User: The site mixes charged and nonpolar side chains across strands and a neighbouring helix, so a binder must pair charges while covering greasy patches. The target is an HMA domain-containing protein from Treponema, and the binder is a nanobody.

Target: MEQKIYVAGMTGSEDEQKTAAAVSAVAGVKRCVVNFEKAQVFVDYDENTADIEKTIRDAISSCGFDVLG

Starting nanobody: QVQLVESGGGLVQAGDSLRLSCAASGRTFILKEMAWFRQAPGKEREFVAAISLDSGSTYYADSVRGRFTISKDNAKNTVNLRMNSLKSEDTAIYYCAAVGSYGELGYYSENWYLYWGQGTQVTVSS

A model of the two together, with the target as the first chain:
Amino acid sequence: MEQKIYVAGMTGSEDEQKTAAAVSAVAGVKRCVVNFEKAQVFVDYDENTADIEKTIRDAISSCGFDVLG
Amino acid sequence: QVQLVESGGGLVQAGDSLRLSCAASGRTFILKEMAWFRQAPGKEREFVAAISLDSGSTYYADSVRGRFTISKDNAKNTVNLRMNSLKSEDTAIYYCAAVGSYGELGYYSENWYLYWGQGTQVTVSS
């Protein structure tokens, strides 16, 4: 399942890398690309993994950034 | 943040070989994967090959498997595409692409790549 998540607070490539690492560590995430300039996390994940959308959002928030929407 | 410059394109005959190069500059330490795409006249840009900069693992579109080889030179921040047994249907603009993504190879869509070169023309005449 591909999803685009909007994220506020990232200010550089270090924040992109931190966020991408945290999201890709979530069980069921297959690929993650983060673009701080577009305030976006683009992710492909196994939709059958329990609570994966919440776990992804929590991973982003734990990096110190605000998930929008 | 990252700039990509392709080189090595040109006009060749069917059956010939060509080597394309892509030089990355800027914040290259963030890159995890580089790829080649191509766009033939009147067609959508299509995936050709990708390589993991960490592992060296490679992935190829079926149309080029066995004829093209992607390789990397981390010391020069360069990725190469060796194209053998060229056919007229290989005629296209070849684009280098790159990303700092985490995850699996084999994602064909342009949407999975952040940085793009300007392209280099390859023309294969019969």
């Amino acid at each position: 399942m591909e999803q685009k998540i909007y994220v506020a607070g990232m200010t550089g490539s270090e924040d992109e890398q931190k966020t991408a690492a945290a999201v890709s560590a979530v069980a069921g995430v297959k690929r993650c690309v983060v673009n701080f300039e577009k305030a976006q996390v683009f992710v492909d994940y196994d939709e059958n993994t329990a609570d994966i959308e919440k776990t992804i959002r929590d991973a982003i928030s734990s990096c110190g950034f605000d998930v929008l929407g | 943040q990252v700039q990509l410059v392709e080189s090595g394109g040109g006009l060749v005959q069917a059956g010939d070989s060509l080597r394309l190069s892509c030089a990355a500059s800027g914040r290259t330490f963030i890159l995890k994967e580089m790829a080649w795409f191509r766009q033939a006249p009147g067609k959508e840009r299509e995936f050709v090959a990708a390589i993991s900069l960490d592992s060296g693992s490679t992935y190829y579109a079926d149309s080029v498997r066995g004829r093209f080889t992607i390789s990397k030179d981390n010391a020069k921040n360069t990725v190469n595409l060796r194209m053998n047994s060229l056919k007229s249907e290989d005629t296209a603009i070849y684009y280098c692409a790159a990303v700092g993504s985490y995850g699996e190879l084999g994602y064909y869509s342009e949407n999975w790549y952040l940085y793009w070169g300007q392209g280099t023309q390859v023309t294969v005449s019969s």

How should I read the swaps?

Advisor: All structures and outcomes here are computed by prediction, not measured. Numbering runs sequentially along each chain, without an antibody scheme. Swapped residues belong to the binder, and the partners they touch to the target. Each variant is compared with the reference, the best design so far.

User: Glu104 in CDR3 lies against target Lys30 and hydrogen-bonds through its backbone to Lys30 and Arg31. Is E104M a predicted upgrade or downgrade?

Advisor: A large downgrade, with no reliable binding pose. Methionine keeps the same backbone, so losing a negative charge beside these basic residues may be the cause.

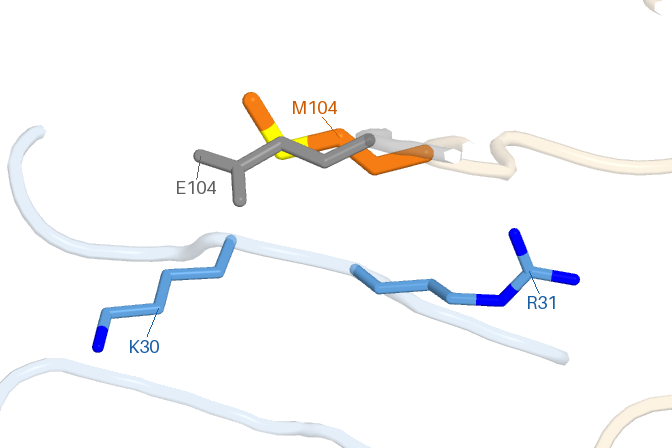
E104M overlaid on the reference pose near Lys30 and Arg31, with the old side chain gray, the new one orange and target residues blue. These views use one predicted model apiece and draw its polar contacts as dashes; the text counts only contacts that most of the models share.

User: Tyr113 in CDR3 only grazes target Arg31. Which way does predicted affinity move with Y113S?

Advisor: Sharply downward, and the binder's placement becomes uncertain. So faint a contact hardly explains that; the ring may support the loop's shape.

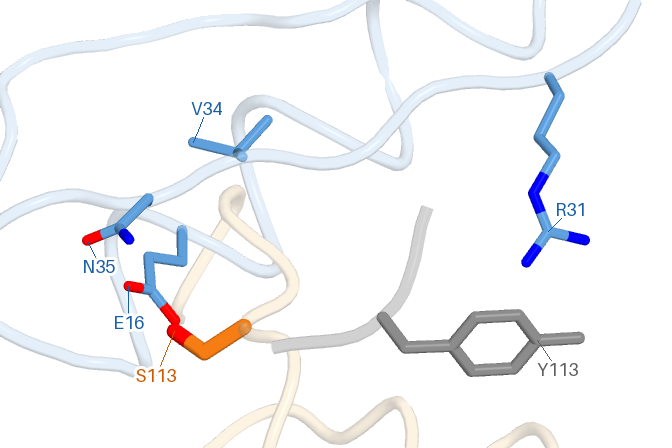
Y113S overlaid on the reference pose near Glu16, Arg31, Val34 and Asn35.

User: Ile30 in CDR1 rests on target Gln17. In CDR3, Tyr102 covers Ala20, Ala21 and Ser24 and pairs backbones with Cys32, while Tyr107 lies against Arg31 and hydrogen-bonds to Asp44. If the reference acquires I30D, Y102W and Y107E, where would binding go?

Advisor: Far downward, the prediction says, with no dependable pose. Glu107 might repel target Asp44, but no swap can be singled out.

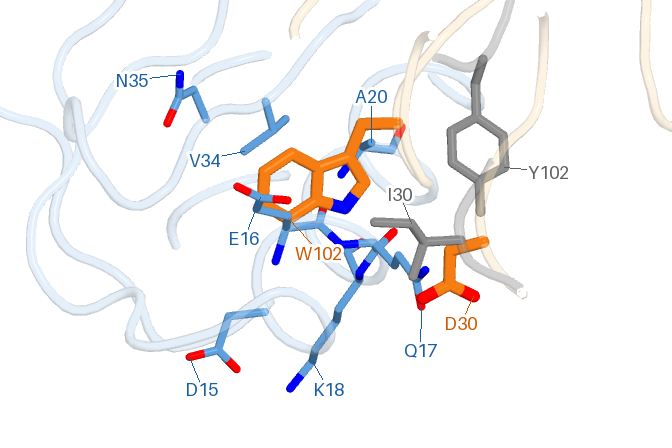
Y102W and I30D overlaid on the reference pose near Glu16, Gln17 and Ala20.

User: In CDR3, Gly103 brushes target Lys30 and Arg31, and Tyr115 brushes Glu16. Is complex formation predicted to be favoured or disfavoured by G103A with Y115R?

Advisor: Strongly disfavoured, and no convincing complex emerges. The loop may need glycine's flexibility, though the swaps are not separated.

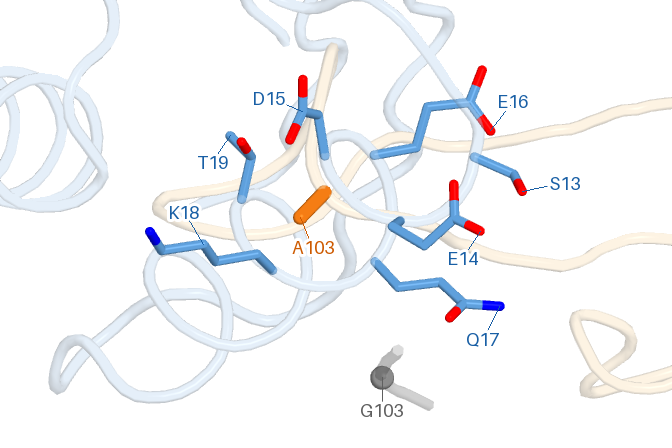
G103A overlaid on the reference pose, with target residues Ser13 through Thr19.

User: Phe29 in CDR1 skims target Gln17, and Tyr102 covers the helix around Ala20. Is predicted binding lower or higher after F29D with Y102S?

Advisor: Much lower, with the pose unresolved. Phe29 may help hold CDR1 folded, which aspartate would do poorly, but either swap could be responsible.

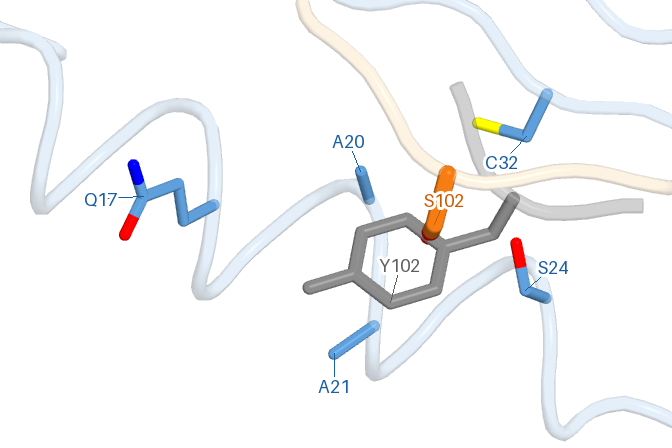
Y102S near Gln17, Ala20, Ala21, Ser24 and Cys32.

User: Tyr107 meets target Arg31 and Asp44, and Asn111 in CDR3 leans on Phe42. Is Y107D with N111Y an expected upgrade or downgrade?

Advisor: A large downgrade, lacking a trustworthy pose. An acid facing target Asp44 or a bulky ring crowding Phe42 could account for it.

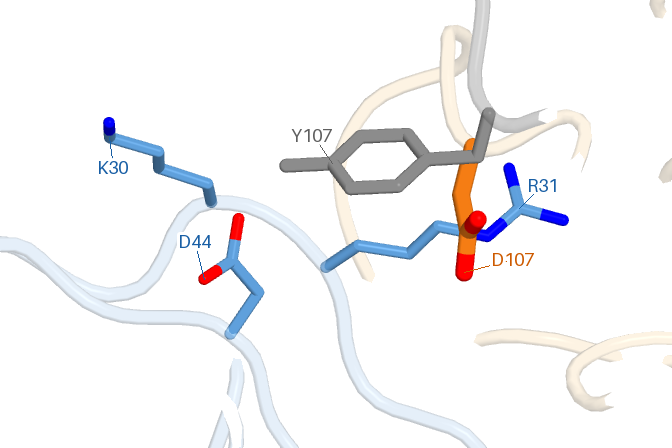
Y107D overlaid on the reference pose near Lys30, Arg31 and Asp44.

User: Phe29 skims target Gln17, and Ser101 in CDR3 hydrogen-bonds to Arg31. Where does computed affinity move with F29Y and S101N?

Advisor: Downward, though less steeply. The pose is too uncertain to reveal new contacts or which swap costs more.

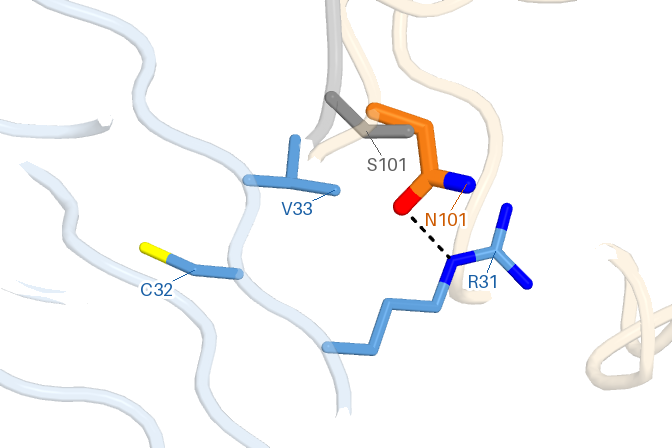
S101N near Arg31, Cys32 and Val33.

User: Val99 in CDR3 touches target Val33, Ser101 bonds to Arg31, and Glu104 meets Lys30 and Arg31. Suppose the reference takes V99A, S101T and E104S: which way would binding move?

Advisor: Far downward, most likely, with no settled pose. The charge at 104 is gone again, but reduced nonpolar cover over target Val33 could also matter.

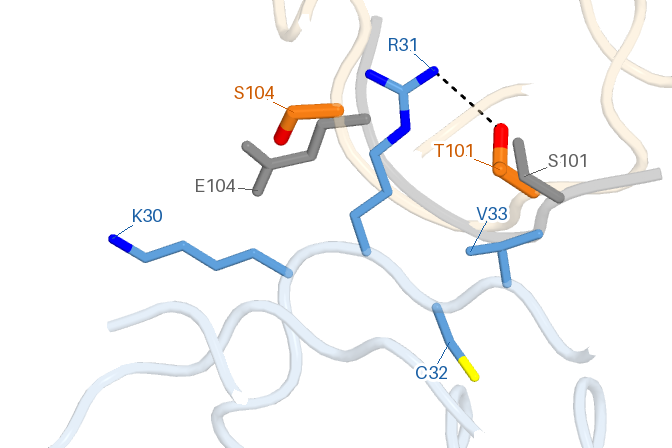
S101T and E104S near Lys30, Arg31, Cys32 and Val33.

User: Trp112 in CDR3 spans target Glu2, Arg31, Val33, Phe42, Val43 and Asp44, its backbone bonding to Arg31. Tyr107 sits alongside at Arg31 and Asp44. Does the prediction favour or disfavour the complex with Y107V and W112Y?

Advisor: It strongly disfavours it and cannot place the binder reliably. Both side chains shrink, plausibly leaving the strands poorly covered.

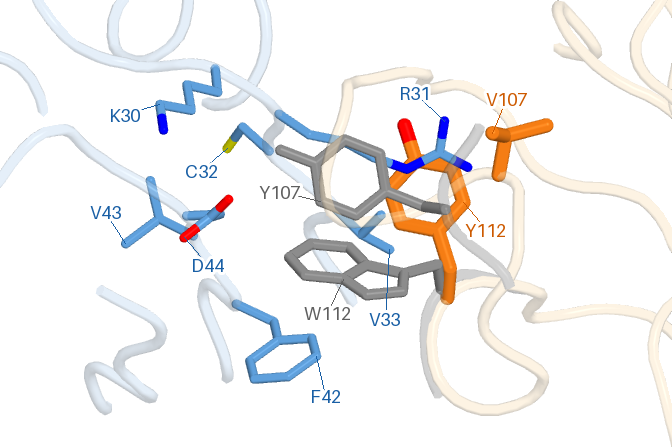
W112Y and Y107V overlaid on the reference pose near Arg31, Val33, Phe42 and Asp44.

User: Tyr102 covers the target's helix and pairs with Cys32, while Tyr107 bonds to Asp44. Is modelled binding lower or higher after Y102S with Y107N?

Advisor: Neither; essentially the same, so the reference stays. Ser102 only grazes target Ser24, Arg31 and Cys32, and Asn107 has no lasting contact. Binder Tyr108 steps in against Arg31 and hydrogen-bonds to Asp44, apparently compensating. Tyr102 looks dispensable, which points suspicion at F29D in the earlier pair.

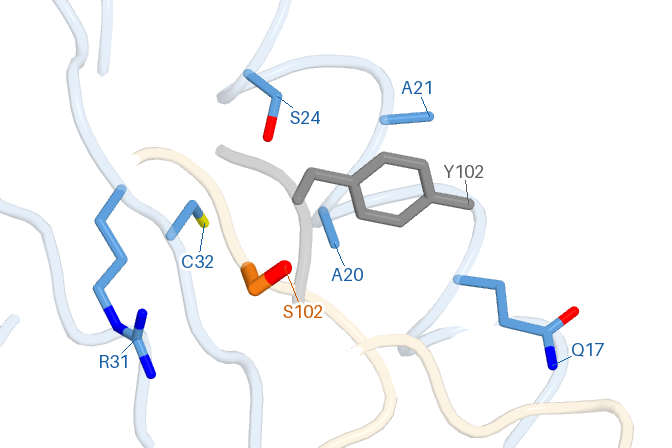
Y102S near Ala20, Ser24, Arg31 and Cys32.

User: In the reference, Tyr108 in CDR3 has no consistent target contact. Is Y108T a predicted upgrade or downgrade?

Advisor: An upgrade, and it becomes the reference. Thr108 makes no consistent contact either, so the interface does not explain the gain.

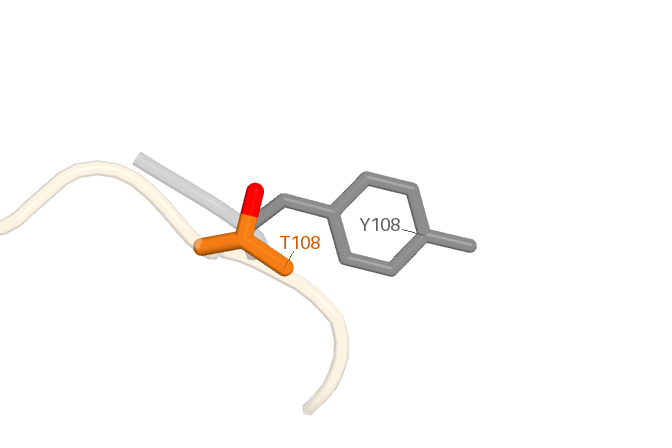
Y108T, with no target residue close enough to draw.

User: Ser101 now bonds to the backbone of target Cys32 and touches Val33, while Asn111 leans on Phe42. Which way does predicted affinity go with S101N and N111E?

Advisor: Upward, and both are carried forward. Asn101 lies against target Arg31, while Glu111 keeps the Phe42 contact and forms a salt bridge with Lys4. That charge pair is a plausible cause, although neither swap is isolated.

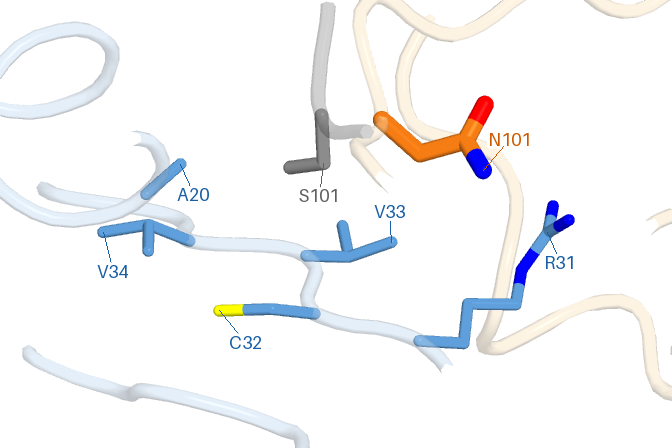
S101N near Arg31, Cys32, Val33 and Val34.

User: Binder Leu31 in CDR1 has no regular target contact, Tyr102 still covers the helix and pairs with Cys32, and Tyr115 brushes Glu16. If the reference gains L31I, Y102S and Y115R, where would binding move?

Advisor: Upward, by prediction, and all three join the reference. Arg115 forms a salt bridge with target Glu16. Ile31 and Ser102 make no stable contact, and Glu104 loses its backbone bond to Lys30. The new charge pair may outweigh those losses, which also makes G103A the likelier culprit in the earlier pairing with Y115R.

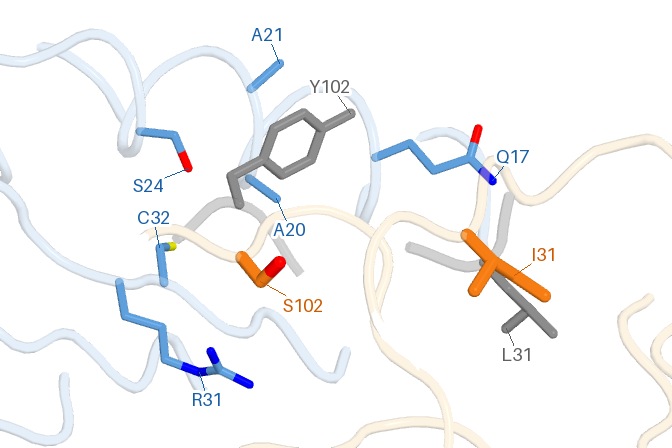
Y102S and L31I near Gln17, Ala20, Ser24 and Cys32.

User: Binder Glu33 in CDR1 forms a salt bridge with target Arg31. Is the modelled complex favoured or disfavoured by E33R?

Advisor: Heavily disfavoured, with no credible pose. Reversing the charge probably turns attraction to target Arg31 into repulsion.

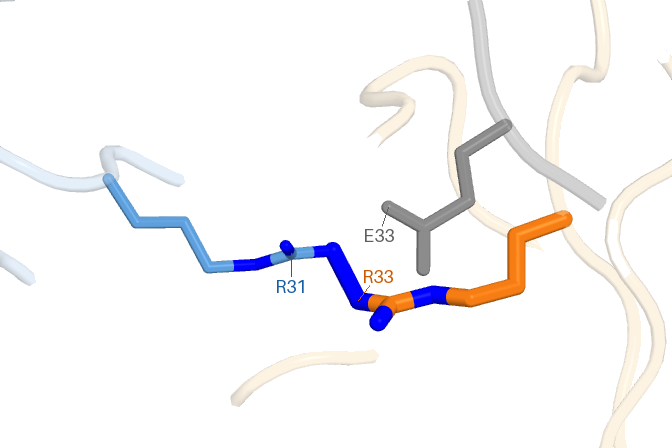
E33R near target Arg31.

User: Arg115 is salt-bridged to target Glu16. Is expected binding lower or higher after R115T?

Advisor: Lower. Thr115 holds no lasting contact, presumably being too short and lacking the charge. This single swap supports a real contribution from arginine in the predictions.

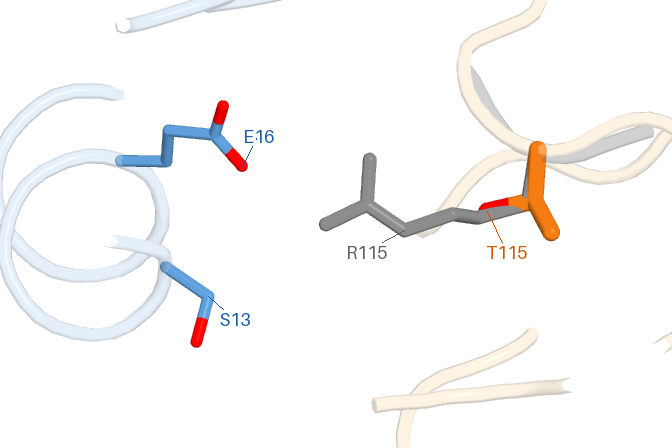
R115T near Ser13 and Glu16.

User: Thr28 in CDR1 makes no persistent target contact. Is T28I a predicted upgrade or downgrade?

Advisor: Neither; a sideways move, and it is not kept. Ile28 also stays clear of the target, and a contact gained between binder Asn101 and target Arg31 brings no evident benefit.

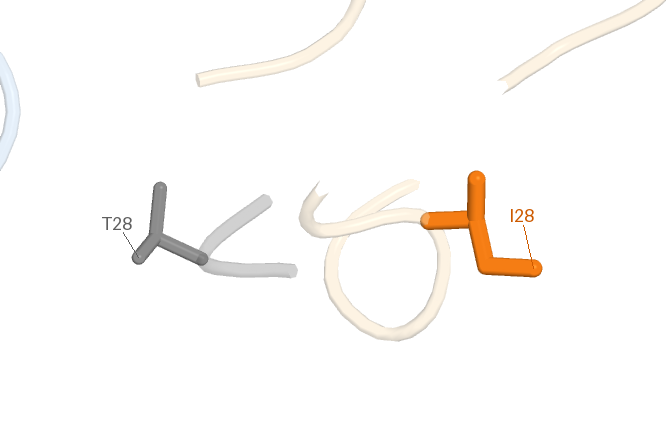
T28I with the earlier binder overlaid on the new pose and no target residue close enough to draw.

User: Which design comes out best, and what does this target want?

Advisor: The best carries L31I, S101N, Y102S, Y108T, N111E and Y115R. It is predicted to bind far better than the start, with moderate confidence in the interface.

Final nanobody: QVQLVESGGGLVQAGDSLRLSCAASGRTFIIKEMAWFRQAPGKEREFVAAISLDSGSTYYADSVRGRFTISKDNAKNTVNLRMNSLKSEDTAIYYCAAVGNSGELGYTSEEWYLRWGQGTQVTVSS

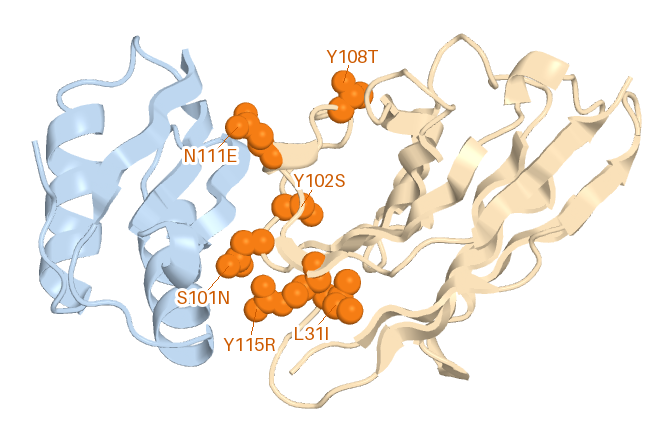
The final complex, with the target pale blue, the binder pale orange and side chains changed from the start as orange spheres.

The predictions favour an aromatic centre flanked by matched charges. Binder Trp112 covers the target's strands around Arg31, Phe42 and Asp44, Tyr107 lies against Arg31 and bonds to Asp44, and Leu114 covers Val33 and Asn35. Around them, acidic side chains at binder positions 33 and 111 pair with target Arg31 and Lys4, and a long basic one at 115 reaches Glu16. Single swaps back the charges at 33 and 115; the case for 107, 111 and 112 rests on contacts and combined swaps, and for 114 on contacts alone. Position 102 tolerates serine, and threonine is preferred to tyrosine at 108.

The predictions argue against a positive charge at binder position 33, threonine at 115, methionine at 104 and serine at 113. Less certainly, they discourage acids at 107, shrinking Trp112, and replacing Phe29 or Gly103, so even residues with little target contact deserve caution.